Nanobody edits against Natronomonas thioredoxin

The target is thioredoxin from Natronomonas: MSVTLKDFYADWCGPCKTQDPILEELAEDYPDVEFDKVDVDSEQDVANEYQVRSLPTLIVENDQGVVERFVGVTQRDDLETALGDAGA

The starting binder is a nanobody (VHH), numbered sequentially and not by an antibody scheme: QVQLQESGGGLVQAGGSLRLSCAASGIILRLNAVAWYRQTPGKQRERIAIIDRGGGIEYVDSVKGRFTISRDDAKNTMYLQMNSLIPEDTAVYYCNLWEALIDDVELFWGRGTQVTVSS

Co-folded model of the target and the binder:
């Protein structure tokens, strides 16, 4: 099962900067998960596809689709639960 | 509840000027970062001018010296003064606001106003 965590962000987004270290530490423990950073200013079509209206928005998905969607700064425990549900 | 309404677009000859307005309701512009974006067909929106939350102003190189962003707090309205217009400035212009909350930033967009610069 291919698992991806998409991080929708922008350079001007303060809460996104709070989220960054949480994701960096999480990624060290999940080397098989693709951590995909999506800049909403340069990848607007992807942000529109996922209907992103607030930042950060974190989406955990696998080969079967979106497993979980988080809006705003999200703590590690919630992300780990979603990654486990997605097959990671 | 939050609404952003652009106005002031239209057809103008090269070398001319336009002033765009963005009136806001349901949200206070001076408390938030506000920006002008523009979009040409087939391209993504480009942020061309911003007033950040601290009042700092930035422009992309292609409009520096020709465009001026400003804000009237009493009218809750943002402006873009566009001078020395060239055909490459033809685009739909959008005002954008993002509201900083504790854990996230909410994005708000206007509906856009067309600017067409003829040679």
């Amino acid at each position: 099962m291919s698992v991806t965590l998409k991080d929708f962000y922008a350079d001007w987004c303060g809460p996104c900067k709070t989220q960054d270290p949480i994701l960096e530490e999480l990624a060290e423990d999940y080397p098989d998960v693709e951590f995909d950073k999506v800049d909403v200013d340069s990848e607007q079509d992807v942000a529109n596809e996922y209907q992103v209206r607030s930042l950060p928005t974190l989406i955990v998905e696998n080969d079967q689709g979106v497993v979980e969607r988080f809006v705003g700064v999200t703590q590690r425990d919630d992300l780990e639960t979603a990654l486990g549900d997605a097959g990671a | 509840q939050v609404q952003l309404q652009e106005s002031g677009g239209g057809l103008v000859q090269a070398g001319g000027s336009l002033r765009l307005s963005c009136a806001a309701s349901g949200i206070i512009l001076r408390l938030n970062a506000v920006a002008w974006y523009r979009q040409t067909p087939g391209k993504q929106r480009e942020r061309i001018a911003i007033i950040d939350r601290g009042g700092g102003i930035e422009y992309v190189d292609s409009v520096k010296g020709r465009f001026t962003i400003s804000r009237d707090d009493a009218k809750n309205t943002m402006y873009l003064q566009m001078n020395s217009l060239i055909p490459e400035d033809t685009a739909v212009y959008y005002c954008n606001l993002w509201e900083a909350l504790i854990d996230d930033v909410e994005l708000f967009w206007g509906r856009g106003t067309q600017v067409t610069v003829s040679s």

All structures and effects on binding described here are computational predictions, not measurements.

1. Val105→Ile and Glu106→Ser, both in the binder's CDR3 loop, are predicted to impair binding. In the starting design, Val105 rests against target Trp12, Cys13 and Pro15 and shares a backbone hydrogen bond with target Leu55, while Glu106 only grazes target Arg53 and Ser54. The variant cannot be placed reliably on the target, so there are no new contacts to show which edit is responsible. Neither is kept.

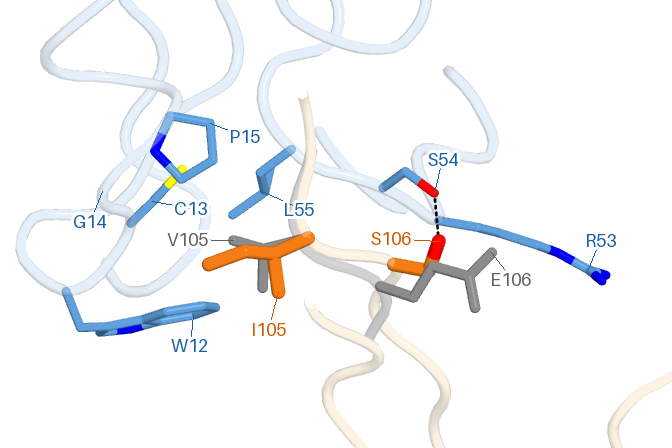
Val105→Ile and Glu106→Ser with target Trp12, Cys13, Pro15, Arg53 and Ser54; old side chains are gray, new ones orange and target residues blue. The close-ups each come from a single predicted structure, whose polar contacts are dashed; the text follows the consensus of the predictions, so the two can differ.

2. With Asp103→Pro and Val105→Ala, predicted affinity decreases. Binder Asp103 originally lies against target Val73, and their backbones are hydrogen bonded. The variant has no dependable binding mode. Proline restricts the backbone and lacks an amide hydrogen, and alanine offers less nonpolar surface than valine, so either could contribute. The starting design stands.

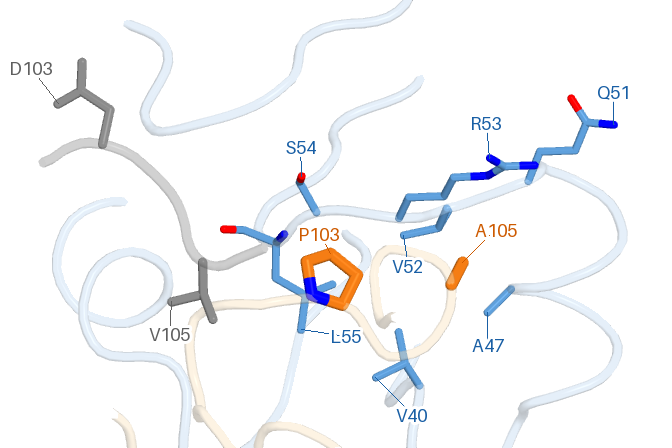
Asp103→Pro and Val105→Ala, superimposed on the earlier design's pose, with target Val52, Arg53, Ser54 and Leu55.

3. Leu101→Tyr, Asp103→Phe and Val105→Met are predicted to weaken binding. Binder Leu101 had only a glancing contact with target Pro15, whereas the other positions supplied packing and backbone bonds. All three side chains grow, which might crowd the loop, but the variant's placement is too uncertain to tell. The edits are discarded.

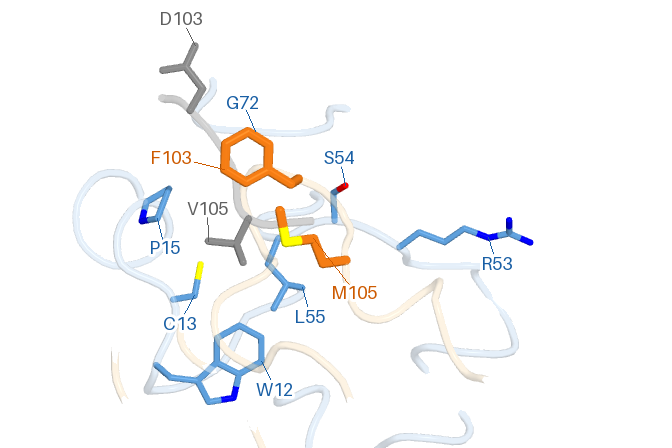
Asp103→Phe and Val105→Met, superimposed on the earlier design's pose, with target Trp12, Cys13, Pro15 and Leu55.

4. The combination of Asp103→Glu, Val105→Leu and Leu107→Gln is predicted to be deleterious and is dropped. Binder Leu107 originally sits against target Trp12, Arg53 and Leu55, with a main-chain hydrogen bond to that arginine. Polar glutamine may suit this largely nonpolar contact less well, although no reliable complex emerges and the edits cannot be separated.

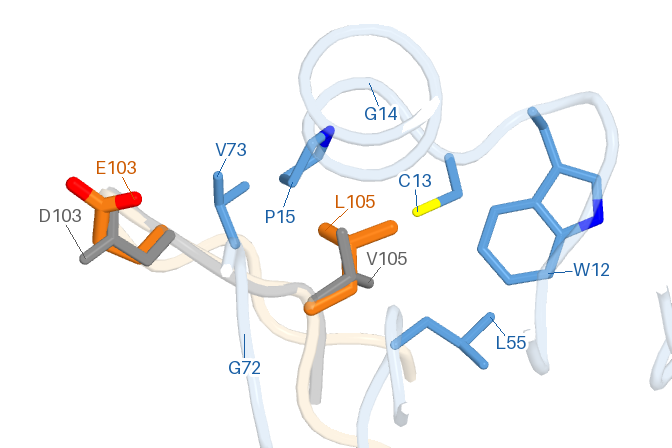
Asp103→Glu and Val105→Leu with target Trp12, Cys13, Pro15, Leu55 and Val73.

5. Trp98→Met, Asp103→Phe and Val105→Met are together predicted to be neutral and are not adopted. Binder Met98 takes over the contact with target Trp12, and the backbone bonds to target Val73 and Leu55 survive. Binder Met105 loses target Pro15, while framework Gln44 gains contact with target Ser42. Phe103 and Met105 also appear in round 3, so how they fare seems to depend on the accompanying edit.

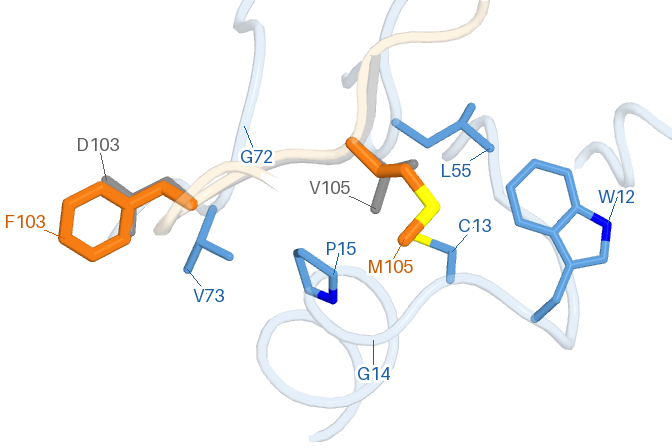
Asp103→Phe and Val105→Met with target Trp12, Cys13, Pro15, Leu55 and Val73.

6. Asp103→Asn and Asp104→Leu are predicted to improve binding. Binder Asn103 holds target Val73 as aspartate did, and Leu104 remains only lightly in touch with target Pro15, Ser54 to Pro56, Val71 and Gly72. The contacts therefore do not explain the gain. One possibility is that removing negative charge lowers the cost of shedding water beside a mostly uncharged surface. Both edits enter the best design so far.

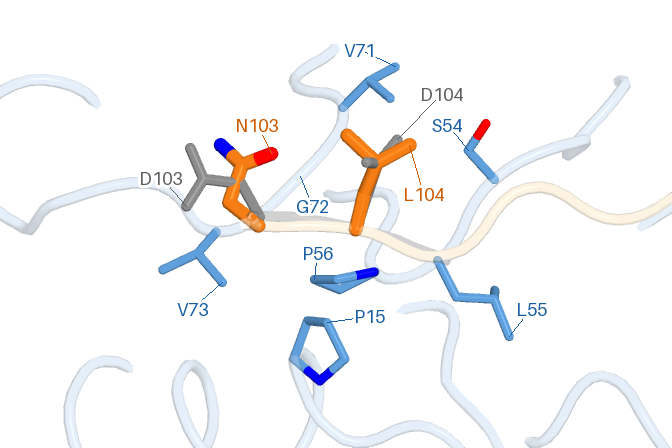
Asp103→Asn and Asp104→Leu with target Pro15, Pro56, Val71, Gly72 and Val73.

7. After Leu104→Thr, Val105→Ala and Leu107→Trp, the modelled interaction gets weaker. Binder Thr104 settles against target Val71, but Ala105 no longer reaches target Cys13 or Pro15. Binder Trp107 picks up target Val40 and Val52 while giving up target Trp12 and the backbone bond to target Arg53. These losses plausibly outweigh the additions, which include a framework hydrogen bond to target Gln44. The round 6 design is retained.

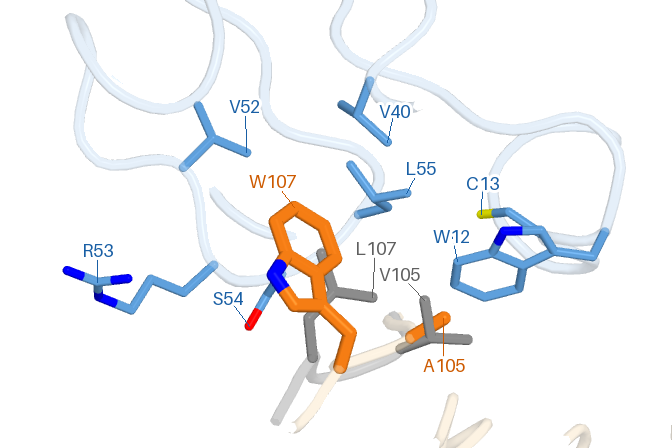
Val105→Ala and Leu107→Trp with target Trp12, Cys13, Val40, Val52, Arg53 and Leu55.

8. With Leu29→Phe in CDR1 and Trp98→Arg and Ala100→Glu in CDR3, predicted affinity increases greatly. Binder position 29 has no persistent target contact before or after, Glu100 newly meets target Pro15, and Arg98 lies against target Trp12 as tryptophan did. Arginine beside an aromatic ring can form a cation–π interaction, a possible cause that this round does not isolate. The gain comes even though target Asp41 loses its hydrogen bond with binder Tyr37 and its salt bridge with binder Arg47. All three edits are carried forward.

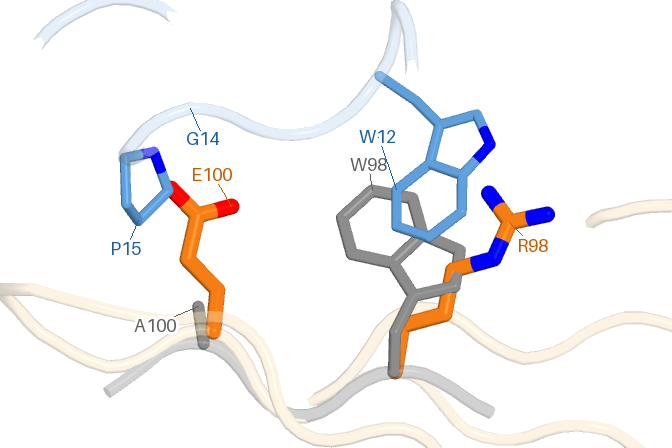
Trp98→Arg and Ala100→Glu with target Trp12, Gly14 and Pro15.

9. Ile28→Leu in CDR1, with Gly56→Ile and Glu58→Thr in CDR2, leaves predicted affinity essentially unchanged. None of these binder positions engages the target consistently with either side chain, which fits the lack of effect. The round 8 design remains the best design so far.

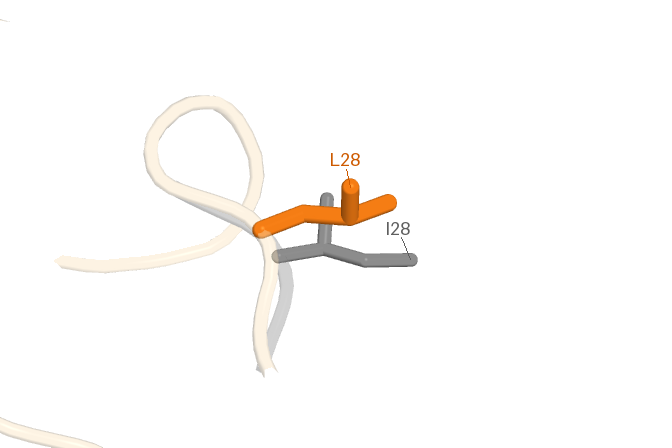
Ile28→Leu, with no target residue near enough to be drawn.

10. Arg98→Tyr and Ile102→Val are predicted to impair binding severely and are rejected. Binder Tyr98 still contacts target Trp12, and position 102 still brushes target Pro15. Binder Tyr37 even recovers its bond to target Asp41, and binder Val105 gains packing against target Trp12. The contacts do not account for the decline, though loss of the positive charge at position 98 might.

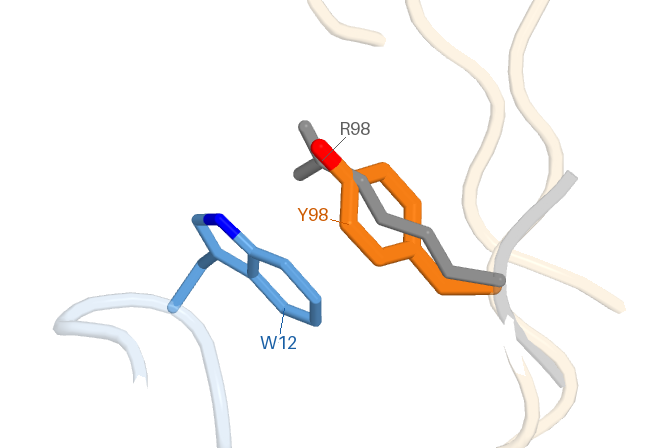
Arg98→Tyr with target Trp12.

11. The modelled interaction gets much weaker with Arg98→His, Val105→Phe and Leu107→Val. The original binder residues together cover target Trp12, Cys13, Pro15, Arg53 and Leu55, and the variant finds no reliable position there. A mostly neutral histidine, a bulky phenylalanine and a shorter valine could each disturb that fit. None is kept.

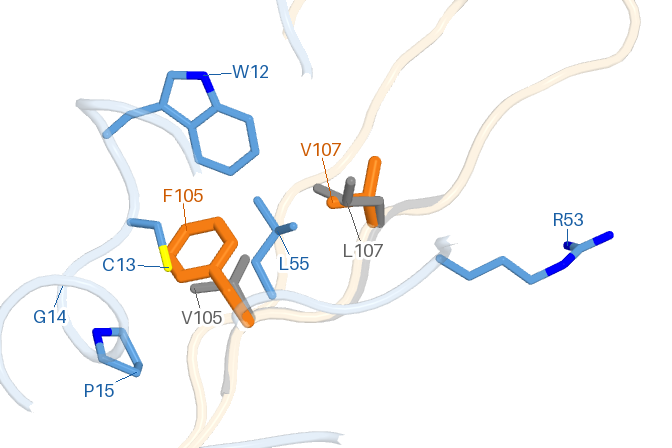
Val105→Phe and Leu107→Val with target Trp12, Cys13, Pro15, Arg53 and Leu55.

12. Ala33→Thr and Val34→Ile in CDR1, together with Ile102→Pro in CDR3, are predicted to strengthen binding. The CDR1 positions make no lasting target contact, and binder Pro102 skims target Pro15 as isoleucine did. Elsewhere, binder Val105 gains target Trp12 and binder Glu100 loses target Pro15. The benefit may be indirect, through a stiffer CDR3 or altered packing within the nanobody. This variant becomes the best design so far.

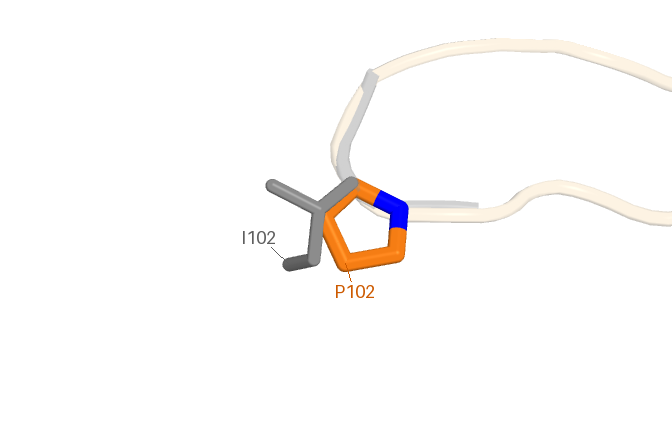
Ile102→Pro, with no target residue near enough to be drawn.

13. Leu101→Phe and Leu104→Arg are predicted to be neutral. Both binder positions stay peripheral, 101 near target Pro15 and 104 near residues that include target Pro56 and Val71. A hydrogen bond appears between binder Glu106 and target Ser54 without a net benefit. The tolerance of arginine suggests that position 104 need not be hydrophobic. The edits are not taken forward.

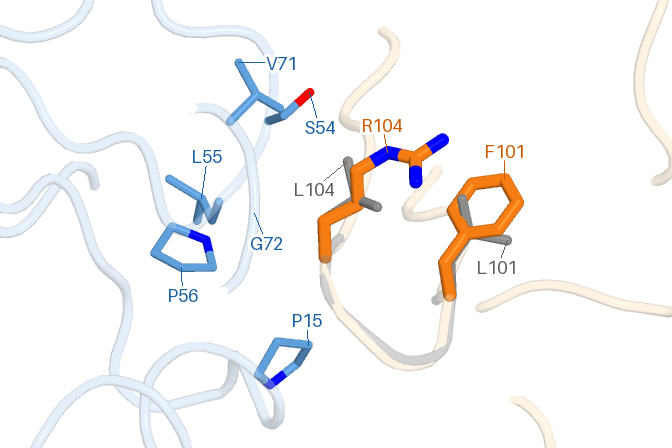
Leu101→Phe and Leu104→Arg with target Pro15, Ser54, Pro56 and Val71.

14. With Arg98→Ile, Pro102→Asp and Leu104→Glu, predicted affinity decreases sharply. The edited positions keep their contacts, including that of binder residue 98 with target Trp12. Binder Val105 adds packing against target Leu55, while binder Gln44 loses its bond to the backbone of target Gln44. The loop loses a positive charge and acquires two negative ones, which may matter more than these shifts. The variant is set aside.

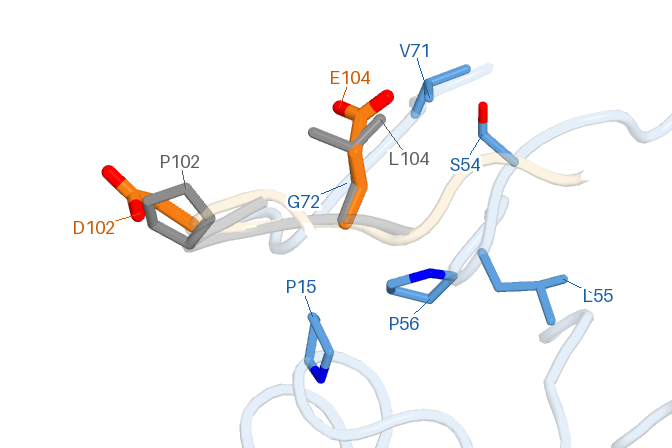
Pro102→Asp and Leu104→Glu with target Pro15, Leu55, Pro56 and Val71.

15. Arg98→Lys and Asn103→Trp are predicted to weaken binding and are not retained. Contacts with target Trp12 and Val73 persist, binder Tyr37 and Arg47 re-engage target Asp41, and binder Glu100 returns to target Pro15, so lost contacts are not the explanation. The decline is milder than in rounds 10, 11 and 14. Lysine may substitute in part, keeping arginine's charge without its flat guanidinium group, but Trp103 confounds the comparison.

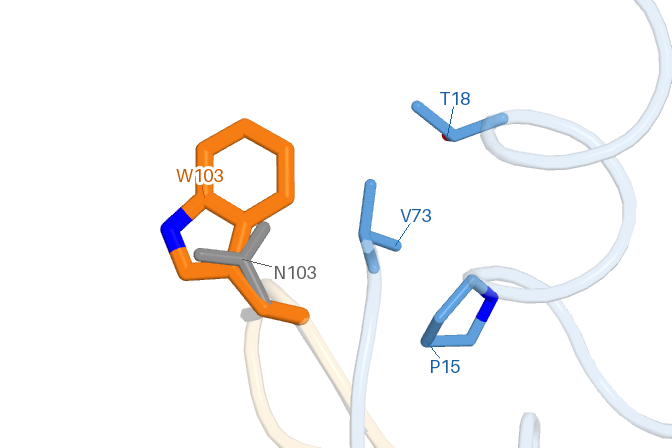
Asn103→Trp with target Pro15, Thr18 and Val73.

16. Arg98→Met, Glu99→Lys and Glu100→Pro are predicted to be strongly deleterious. Binder Met98 stays against target Trp12, and positions 99 and 100 have no stable target contact in either form. Binder Gln44 shifts from target Gln44 to target Ser42, and binder Tyr37 bonds to target Asp41. A positive charge at position 99 does not appear to replace one at 98, although proline may also distort the loop. The edits are dropped.

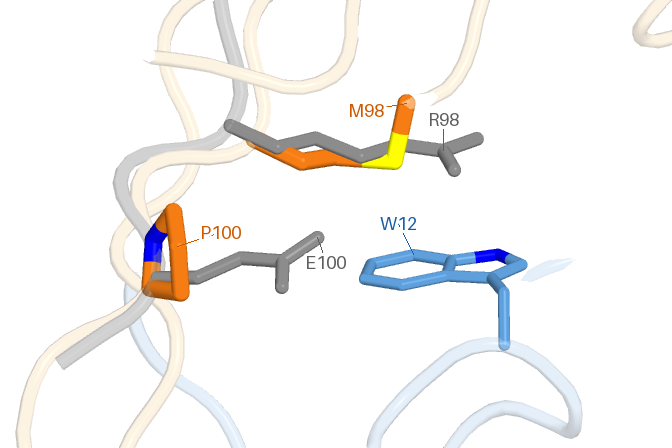
Arg98→Met and Glu100→Pro with target Trp12.

17. Following Arg98→Trp, Asn103→Phe and Glu106→Ser, the modelled interaction gets far weaker. Target Trp12 and Val73 remain engaged, and binder Ser106 turns a faint contact with target Ser54 into a hydrogen bond, so the contacts leave the result unexplained. Because position 98 reverts to its starting residue, the outcome is consistent with arginine contributing to the gain in round 8. The best design so far is unchanged.

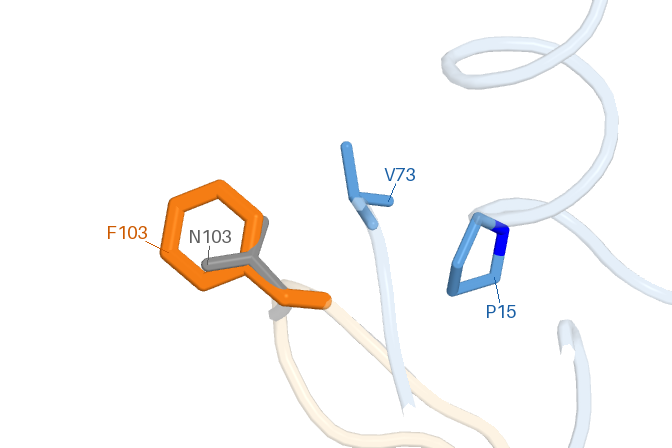
Asn103→Phe with target Pro15 and Val73.

18. Arg98→Ser, Pro102→Leu and Asn103→Ser are predicted to impair binding markedly and are discarded. The binder's new serines maintain the contacts with target Trp12 and Val73. The framework bonds to target Asp41 return, as does the contact of binder Glu100 with target Pro15, but binder Gln44 loses its hydrogen bond to target Gln44. A small, uncharged residue 98 and a loop freed from proline's constraint are both plausible causes.

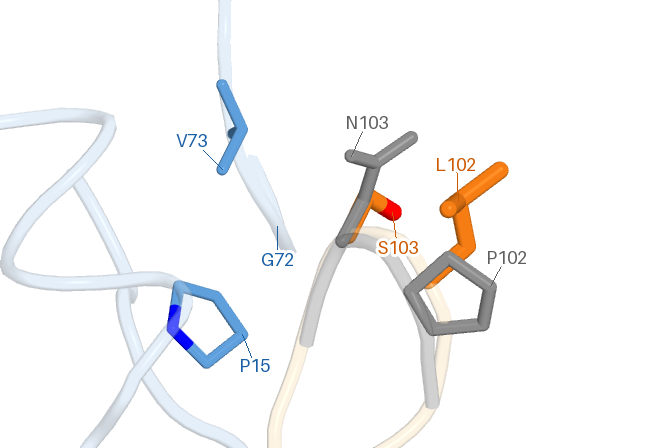
Pro102→Leu and Asn103→Ser with target Pro15, Gly72 and Val73.

19. With Arg98→Gln, Leu101→Ile and Asn103→Asp, predicted affinity decreases greatly. These positions keep their respective contacts with target Trp12, Pro15 and Val73, while binder Tyr37 regains target Asp41 and binder Glu100 regains target Pro15. Charge again seems a likelier explanation than contacts, since position 98 becomes neutral and 103 becomes acidic. The edits are not kept.

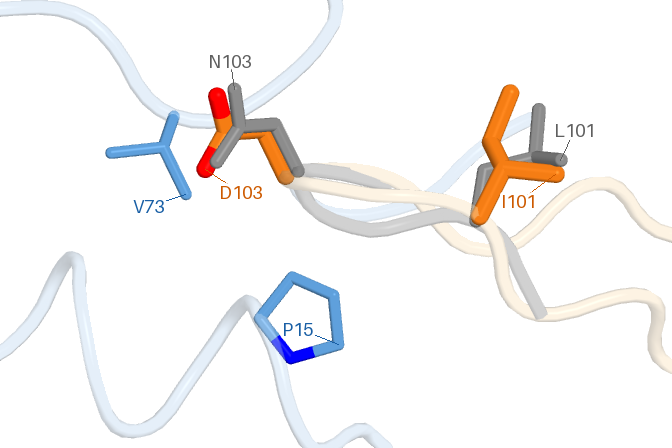
Leu101→Ile and Asn103→Asp with target Pro15 and Val73.

The best design overall is that of round 12, which is predicted to bind far more strongly than the starting nanobody. It carries Leu29→Phe, Ala33→Thr, Val34→Ile, Trp98→Arg, Ala100→Glu, Ile102→Pro, Asp103→Asn and Asp104→Leu, and its interface is modelled with confidence.

Its sequence is: QVQLQESGGGLVQAGGSLRLSCAASGIIFRLNTIAWYRQTPGKQRERIAIIDRGGGIEYVDSVKGRFTISRDDAKNTMYLQMNSLIPEDTAVYYCNLREELPNLVELFWGRGTQVTVSS

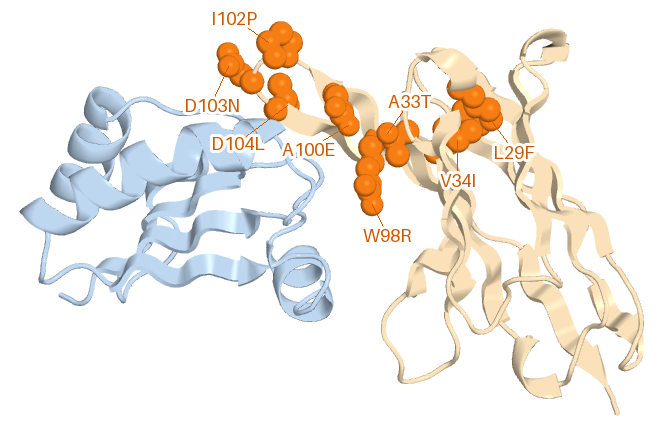
The whole final complex, with the target in pale blue, the binder in pale orange and side chains that differ from the start as orange spheres.

Against this target, the predictions favor a CDR3 whose backbone at positions 103, 105 and 107 hydrogen bonds to the backbone of target Val73, Leu55 and Arg53, respectively. Medium-sized aliphatic side chains suit the latter two positions: binder Val105 covers target Trp12, Cys13 and Pro15, and binder Leu107 also meets target Trp12. Position 103 keeps its backbone bond with varied side chains, and the favored design has neutral asparagine there, between Pro102 and Leu104. Binder framework Gln44 and Arg45 add hydrogen bonds around target Ser42 and Gln44.

At binder position 98, the predictions favor arginine against target Trp12. Every variant that replaces it fares worse, the lysine variant least so, although each also carries other edits. They tend to disfavor acidic residues at binder positions 102 to 104, alanine or an aromatic ring at 105, and replacement of Leu107, again on evidence from combined edits. Bonds to target Asp41 appear dispensable, and recovering them does not by itself raise predicted affinity.